The target is bacteriophage lambda head decoration protein D.

Target sequence: MSMNLTPEKFSYEPEYLLAGTDIRVTTAIKKAAATLKAGAPVKLDGSGKAAPVAKADGTTGLYGIATEDFKSGEDAVIYLTGEFFADHLALETGVTAASLEVAFRNIGIFLK

Starting minibinder sequence: SKREIELVLELVQKALRNSQYYDFTISVDEDSVEEFEKNGKANMTFTVENSKGNKLELTAEVDRIDEHMPKAILEKILKKIPFLQ

Structure prediction before any mutation:
């Protein structure tokens, strides 16, 4: 199978999420239970679907970081491990990178 | 420069080799690399292909090479190649 991305100007804009390539970067595909924005911290719900972490969740179910925007019901690619810019995360109201840092580190995600 | 592009490819290749996508190989169109060296910019096509022949092509205008380029390329790749395994 072949896939061609539409020609685009390479934007090296600081909105990309990866902070480095030295730590192993891995991904998984999960069905999105709700809209995910690129850089959103992701939890798995009780059905194993990916949802954005909200303030009320704390660190419960923390799973990874969404690679791009996904609509509810789509197969979402989720970063599981790697180095990511803390200030590029797409955080829900009341959620901070600091509040997720330890839980992320425990699952192999290192905020920079 | 051509050396800088080679280093970018090496970093991306190393990252792929360390991931679950270890059988994907990245390459770049050599004519576009020469265009970049000559003109300071080029439309470059990067190809990521696995041993099964599944491939992803990324085409972009490159007018500079800096420390962010390997991360930007890897991120664009990782969004799509999970669907090519």
């Amino acid at each position: 199978m072949s896939m061609n991305l539409t020609p685009e100007k390479f934007s090296y804009e600081p909105e990309y999420l990866l902070a480095g390539t030295d730590i192993r970067v891995t991904t998984a595909i999960k069905k999105a239970a709700a809209t995910l924005k690129a850089g959103a911290p992701v939890k798995l719900d009780g059905s194993g679907k990916a949802a954005p972490v909200a303030k009320a969740d704390g660190t419960t179910g923390l799973y990874g970081i969404a690679t791009e925007d996904f609509k509810s019901g789509e197969d979402a690619v989720i970063y599981l491990t790697g180095e990511f810019f803390a200030d590029h995360l797409a955080l829900e109201t009341g959620v901070t990178a600091a509040s997720l840092e330890v839980a992320f580190r425990n699952i192999g995600i290192f905020l920079k | 420069s051509k050396r800088e592009i080679e280093l970018v490819l090496e970093l991306v290749q190393k990252a792929l080799r360390n991931s679950q996508y270890y059988d994907f190989t990245i390459s770049v169109d050599e004519d576009s690399v020469e265009e970049f060296e000559k003109n300071g910019k080029a439309n470059m096509t990067f190809t990521v292909e696995n041993s099964k022949g599944n491939k992803l092509e990324l085409t972009a205008e490159v007018d500079r090479i800096d420390e962010h380029m390997p991360k930007a390329i890897l991120e664009k790749i990782l969004k799509k190649i999970p669907f090519l395994q």

Nothing here is measured: all structures and effects on binding are a model's predictions.

Trial 1. What happens when the starting binder takes the substitutions N54A, R64N, P82V and F83A?

Result: The predicted effect is strongly negative, and the starting design remains the current lead. Binder P82 and F83, late in helix 3, originally cover target I29 and V77. Removing the aromatic ring may expose this hydrophobic patch, but the variant has no reliable pose in which to check.

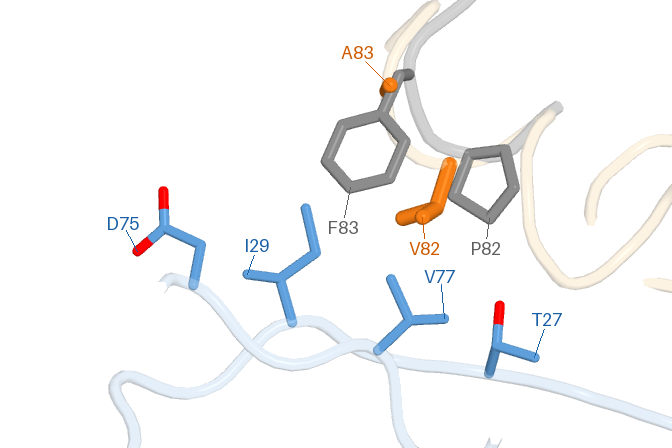
P82V and F83A near target I29, D75 and V77, with old side chains gray, new ones orange and target residues blue. Only one of the repeated predictions is pictured each time, with dashes for its possible hydrogen bonds; some don't hold up in repeat predictions, and the text doesn't count them.

Trial 2. How does the binder fare with two lysines turned to tyrosine, K55Y and K79Y?

Result: It ranks far worse. In binder strand 3, the backbone at position 55 pairs with target M3 and L5 instead of M1 and M3. Binder Y79 keeps the lysine's contacts with target T67 and E68 and adds a hydrogen bond to E8. These contacts do not readily explain the drop.

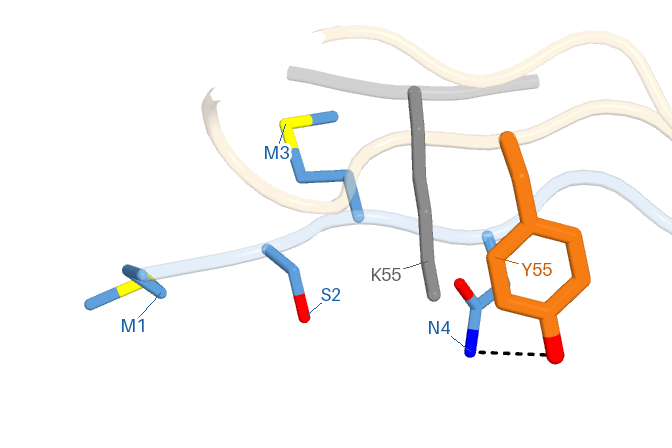
K55Y beside target M1, S2, M3 and N4.

Trial 3. What do K71I and E75Q do in helix 3?

Result: The pair is predicted to weaken binding. Binder I71 retains most of the lysine's packing on the target's Y16 loop. Binder Q75 still bonds to the backbone of target L17 and L18 but loses the hydrogen bond to target Y79. A charged carboxylate may suit this cluster of donors better than an amide.

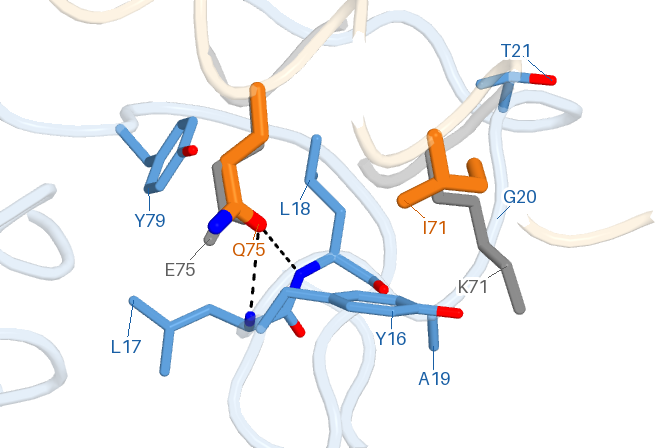
K71I and E75Q with target Y16, L17, L18 and Y79.

Trial 4. What follows from E57W, A60F, K80V and F83N?

Result: The variant ranks far worse and cannot be placed confidently on the target. Binder A60 lies against target F10, where a ring might crowd it, and N83 offers a polar group to target I29 and V77. Either could contribute.

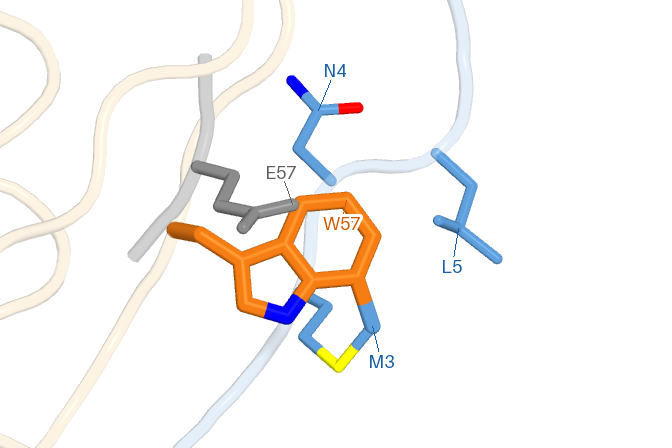
E57W alongside target M3, N4 and L5.

Trial 5. How do A60E in strand 3 and P82A in helix 3 compare with the current lead?

Result: They are predicted to weaken binding greatly. Binder A82 still touches target I29 and V77, but E60 loses the alanine's contact with target F10, and the binder shifts. A charge beside that aromatic ring is a plausible cause.

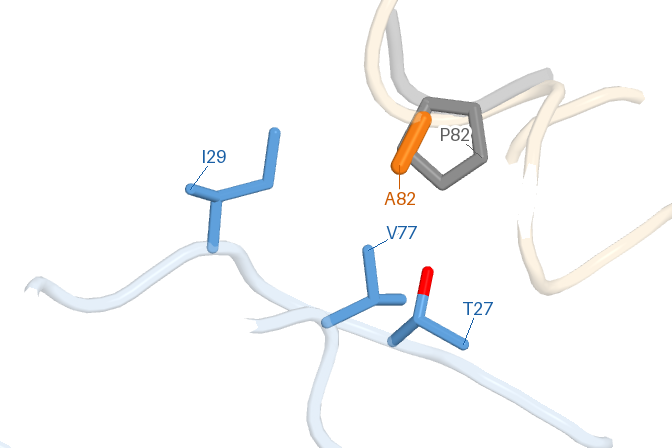
P82A near target T27, I29 and V77.

Trial 6. What is the effect of E57R, T59K, K71Y and K76H?

Result: The predicted effect is negative. Binder positions 57 and 59 lose their backbone hydrogen bonds to target M3, L5 and E8, suggesting looser strand pairing. Binder H76 makes a hydrogen bond to target E8 in place of a salt bridge, and Y71 gives up target L18 and A19.

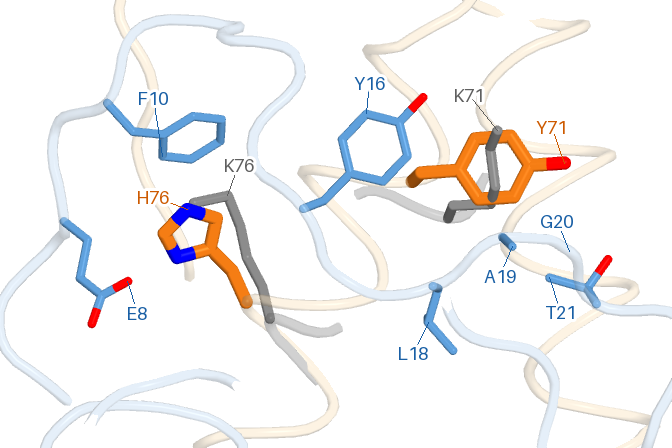
K71Y and K76H with target E8, F10, Y16 and G20.

Trial 7. What about E61I, M69L, K80M and F83L?

Result: This set ranks far worse, with no dependable pose. Leucine at binder position 83 is still hydrophobic but may cover target I29 and V77 less well than a flat ring. The other substitutions could matter as much.

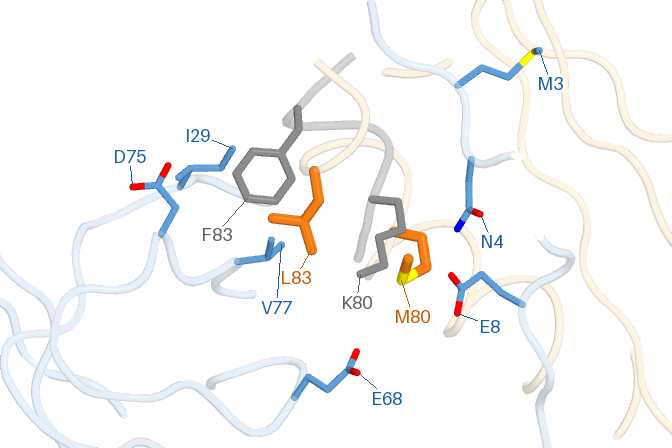
F83L and K80M among target M3, E8, I29, E68 and V77.

Trial 8. What happens when two helix 3 lysines become arginine, K76R and K79R?

Result: The pair is predicted to strengthen binding, and both are carried forward in the current lead. Binder R79 gains a hydrogen bond to the backbone of target T67 while staying against E68. Binder R76 keeps target F10, though this model lacks the salt bridge to E8. Arginine's longer reach and broad hydrogen-bonding group may help, but neither substitution is tested alone.

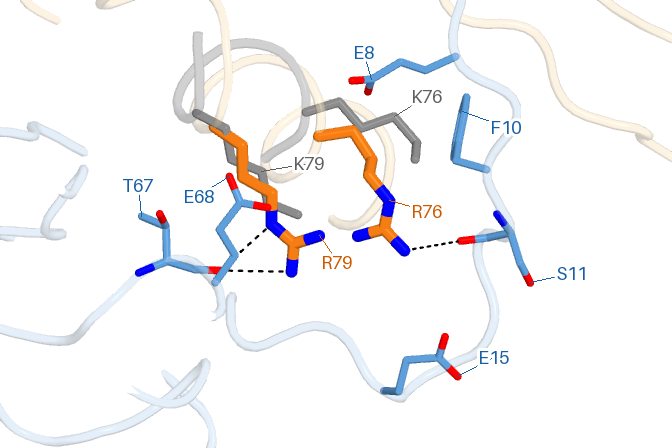
K79R and K76R with target E8, F10, T67 and E68.

Trial 9. How does the current lead respond to T59I and E75Q?

Result: The predicted effect is strongly negative. Binder I59 preserves backbone pairing with target E8 and F10. Binder Q75, however, only grazes target L17, L18 and Y79, to which the glutamate bonded, and the pose moves. As in trial 3, suspicion falls on losing the carboxylate.

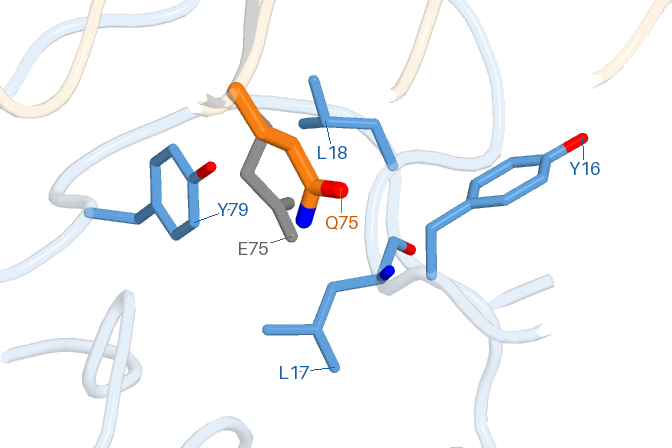
E75Q beside target Y16, L17, L18 and Y79.

Trial 10. What comes of L58V together with the charge reversal K80E?

Result: Binding is predicted to weaken sharply. Binder V58 still meets target F10. Binder K80 forms a salt bridge with target E8 in the current lead, whereas E80 loses it and sits near target E68, where like charges probably repel.

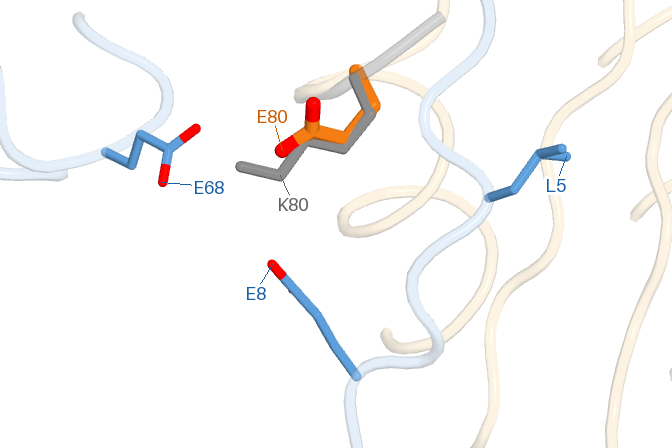
K80E near target L5, E8 and E68.

Trial 11. What do S19T, T59I, K71I and F83Y do together?

Result: The design ranks better and becomes the current lead, keeping all four. Binder Y83 retains the ring's packing on target I29, D75 and V77, reaches L5, and adds a hydrogen bond to the D75 backbone. Binder T19 settles against target V25, I59 adds packing on target P7 and K9, and I71 keeps target Y16 and L18.

The credit cannot be divided. Still, T59I and K71I each ranked worse or far worse alongside E75Q, which points further toward glutamine as the problem there.

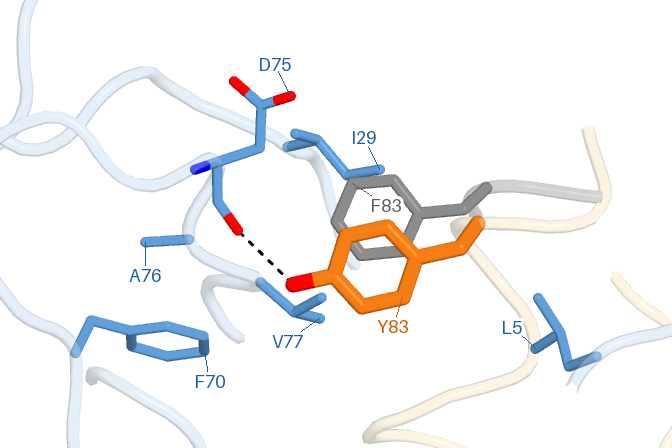
F83Y with target L5, I29, D75 and V77.

Trial 12. Where do T19L, E57V, E61Q and R76W leave the design?

Result: It ranks far worse. Binder V57 and Q61 lose backbone pairing with target E8, F10 and Y12. Binder R76 has a salt bridge to target E8 in the current lead, which W76 reduces to a hydrogen bond. Wider packing by binder L19 apparently cannot compensate.

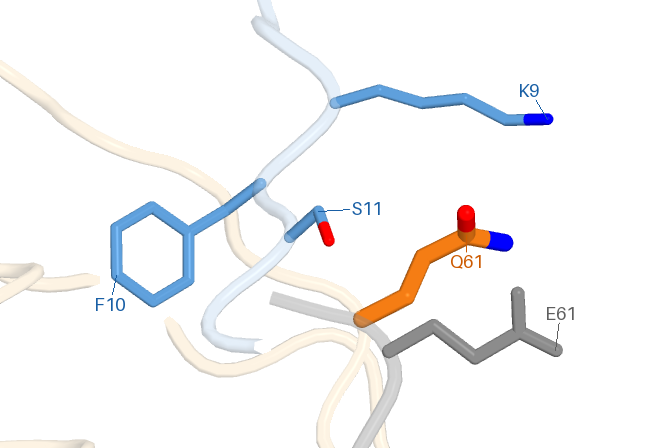
E61Q alongside target K9, F10 and S11.

Trial 13. What happens with K52L, L58I, A72R and R79Y?

Result: The predicted effect is strongly negative, and no trustworthy pose emerges. Binder A72 nestles against target Y12 and Y16, where arginine may not fit. R79Y also removes the side chain that bonds to the backbone of target T67.

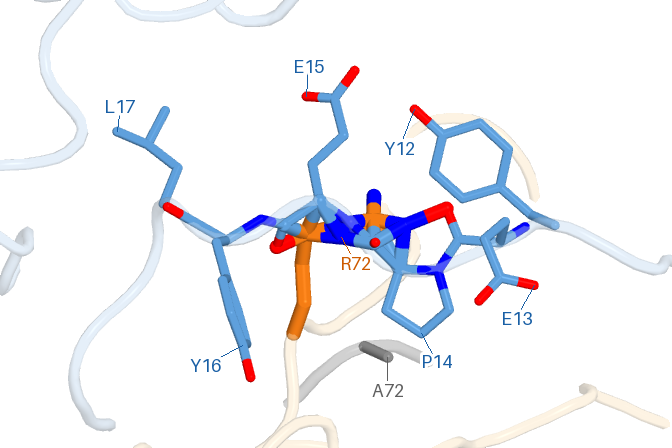
A72R beside the target loop from Y12 to L17.

Trial 14. How do G53W and K80R fare?

Result: They rank worse. Binder W53 hardly reaches the target, and R80 keeps the salt bridges to target E8 and E68. Elsewhere, packing on target F10 and Y12 thins while other contacts form, so the cause is unclear.

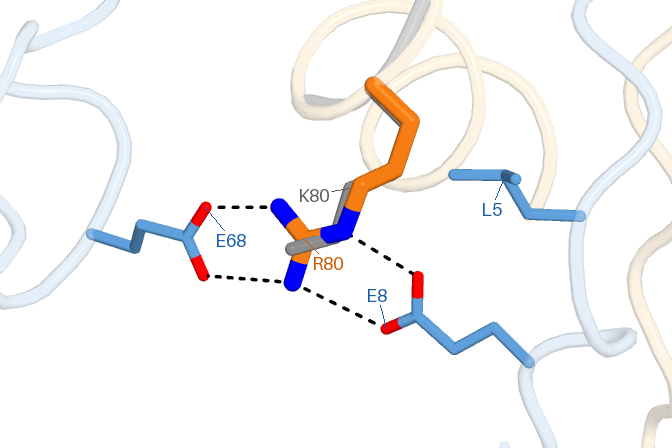
K80R with target L5, E8 and E68.

Trial 15. What is the effect of K55M, D66M, I71V and E75V?

Result: They are predicted to weaken binding greatly, leaving the pose uncertain. Valine cannot make the side-chain hydrogen bonds that binder E75 forms with target L17, L18 and Y79. D66M may also cost a hydrogen bond to target Y12.

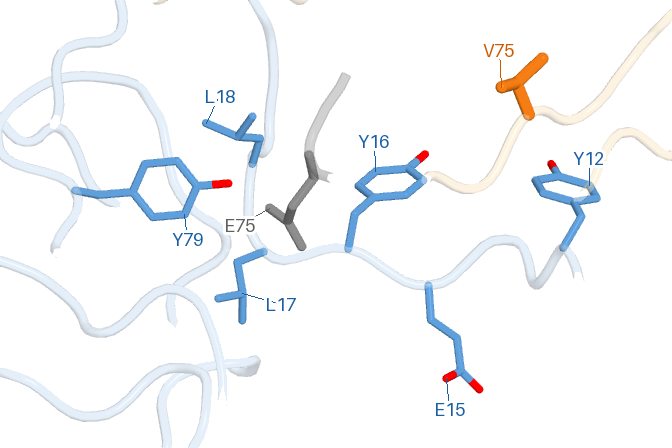
E75V laid onto the earlier design's pose, near target Y16, L17, L18 and Y79.

Trial 16. What follows from R64S, M69F, R76K and P82A?

Result: The predicted effect is negative. Binder K76 stays on target F10 but lacks the salt bridge to E8, and binder F69 touches target Y12 without the earlier backbone hydrogen bond. Binder A82 keeps proline's contacts, so the polar losses may matter more.

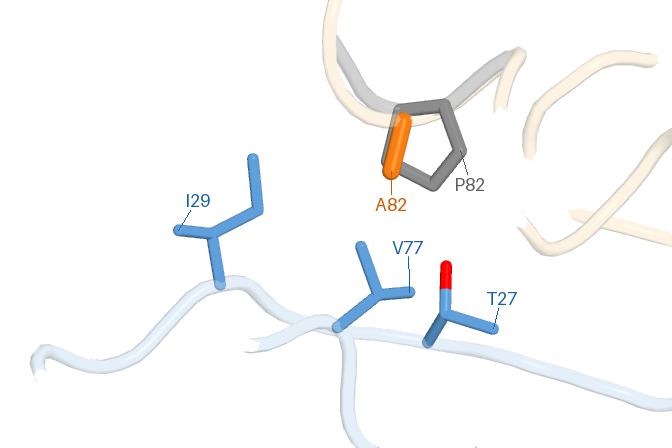
P82A beside target T27, I29 and V77.

Trial 17. What about T19G, I59K, H68N and E75N?

Result: The variant ranks far worse, and its placement is unresolved. In the current lead, binder H68 rests on target P14 and Y16, and E75 bonds to the same loop. Two shorter asparagines may fail to hold it, although the other substitutions could also cost packing.

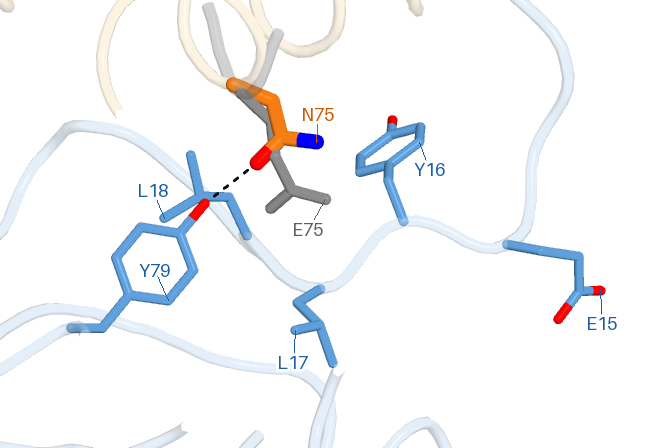
E75N with target Y16, L17, L18 and Y79.

Trial 18. How does the binder respond to N18L, E57S, A72Q and L74F?

Result: Binding is predicted to weaken. Binder F74 gains packing on target L18, T21 and V25. However, binder L18 loses hydrogen bonds to target T21 and V25, and S57 no longer pairs with target E8. The added hydrophobic contact seems not to repay these losses.

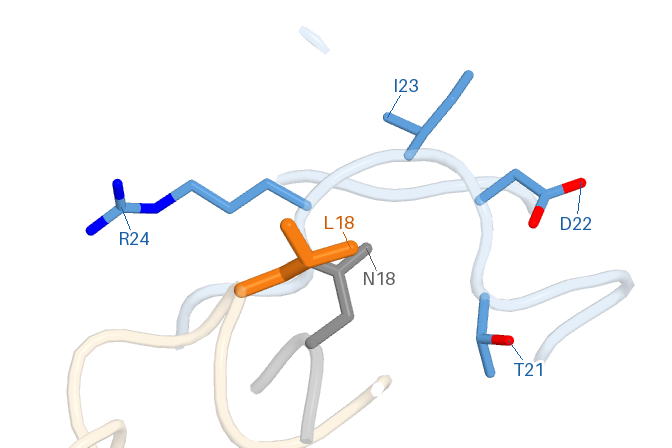
N18L near target T21, D22, I23 and R24.

The best design overall comes from trial 11. It carries S19T, T59I, K71I, K76R, K79R and F83Y, ranks far better than the start, and has a confidently predicted interface.

Final sequence: SKREIELVLELVQKALRNTQYYDFTISVDEDSVEEFEKNGKANMTFTVENSKGNKLELIAEVDRIDEHMPIAILERILRKIPYLQ

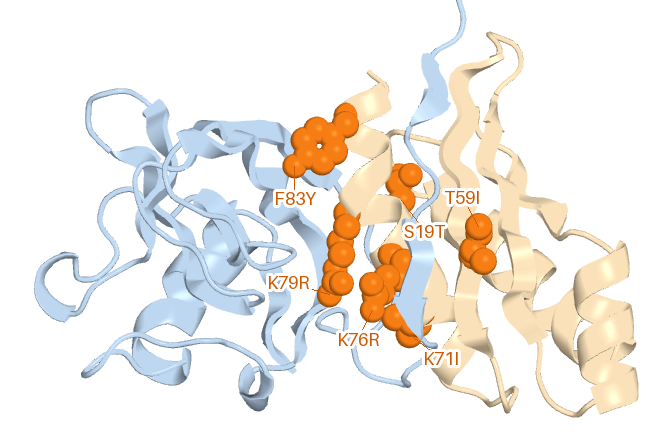
The final complex, with the target pale blue, the binder pale orange and side chains that differ from the start as orange spheres.

The predictions favor a binder whose strand 3 pairs, through the backbone at positions 55, 57, 59 and 61, with the target stretch from M3 to Y12. Isoleucine at binder position 59 adds packing there, while N18, T19, Q20 and Y21 engage the target from T21 to T27.

Along helix 3, they favor histidine at 68 and isoleucine at 71 against target Y16, and glutamate at 75 to accept hydrogen bonds from target L17, L18 and Y79. Positive side chains at binder positions 76, 79 and 80 suit target E8 and E68, with arginine, arginine and lysine the best combination seen. Proline at 82 and an aromatic ring at 83, tyrosine in the best design, cover target I29 and V77.

The predictions disfavor replacing binder E75, placing an acid at 80, removing the ring at 83, enlarging the alanines at 60 and 72, and disturbing the strand pairing. Because every trial combines substitutions, each of these preferences remains an inference.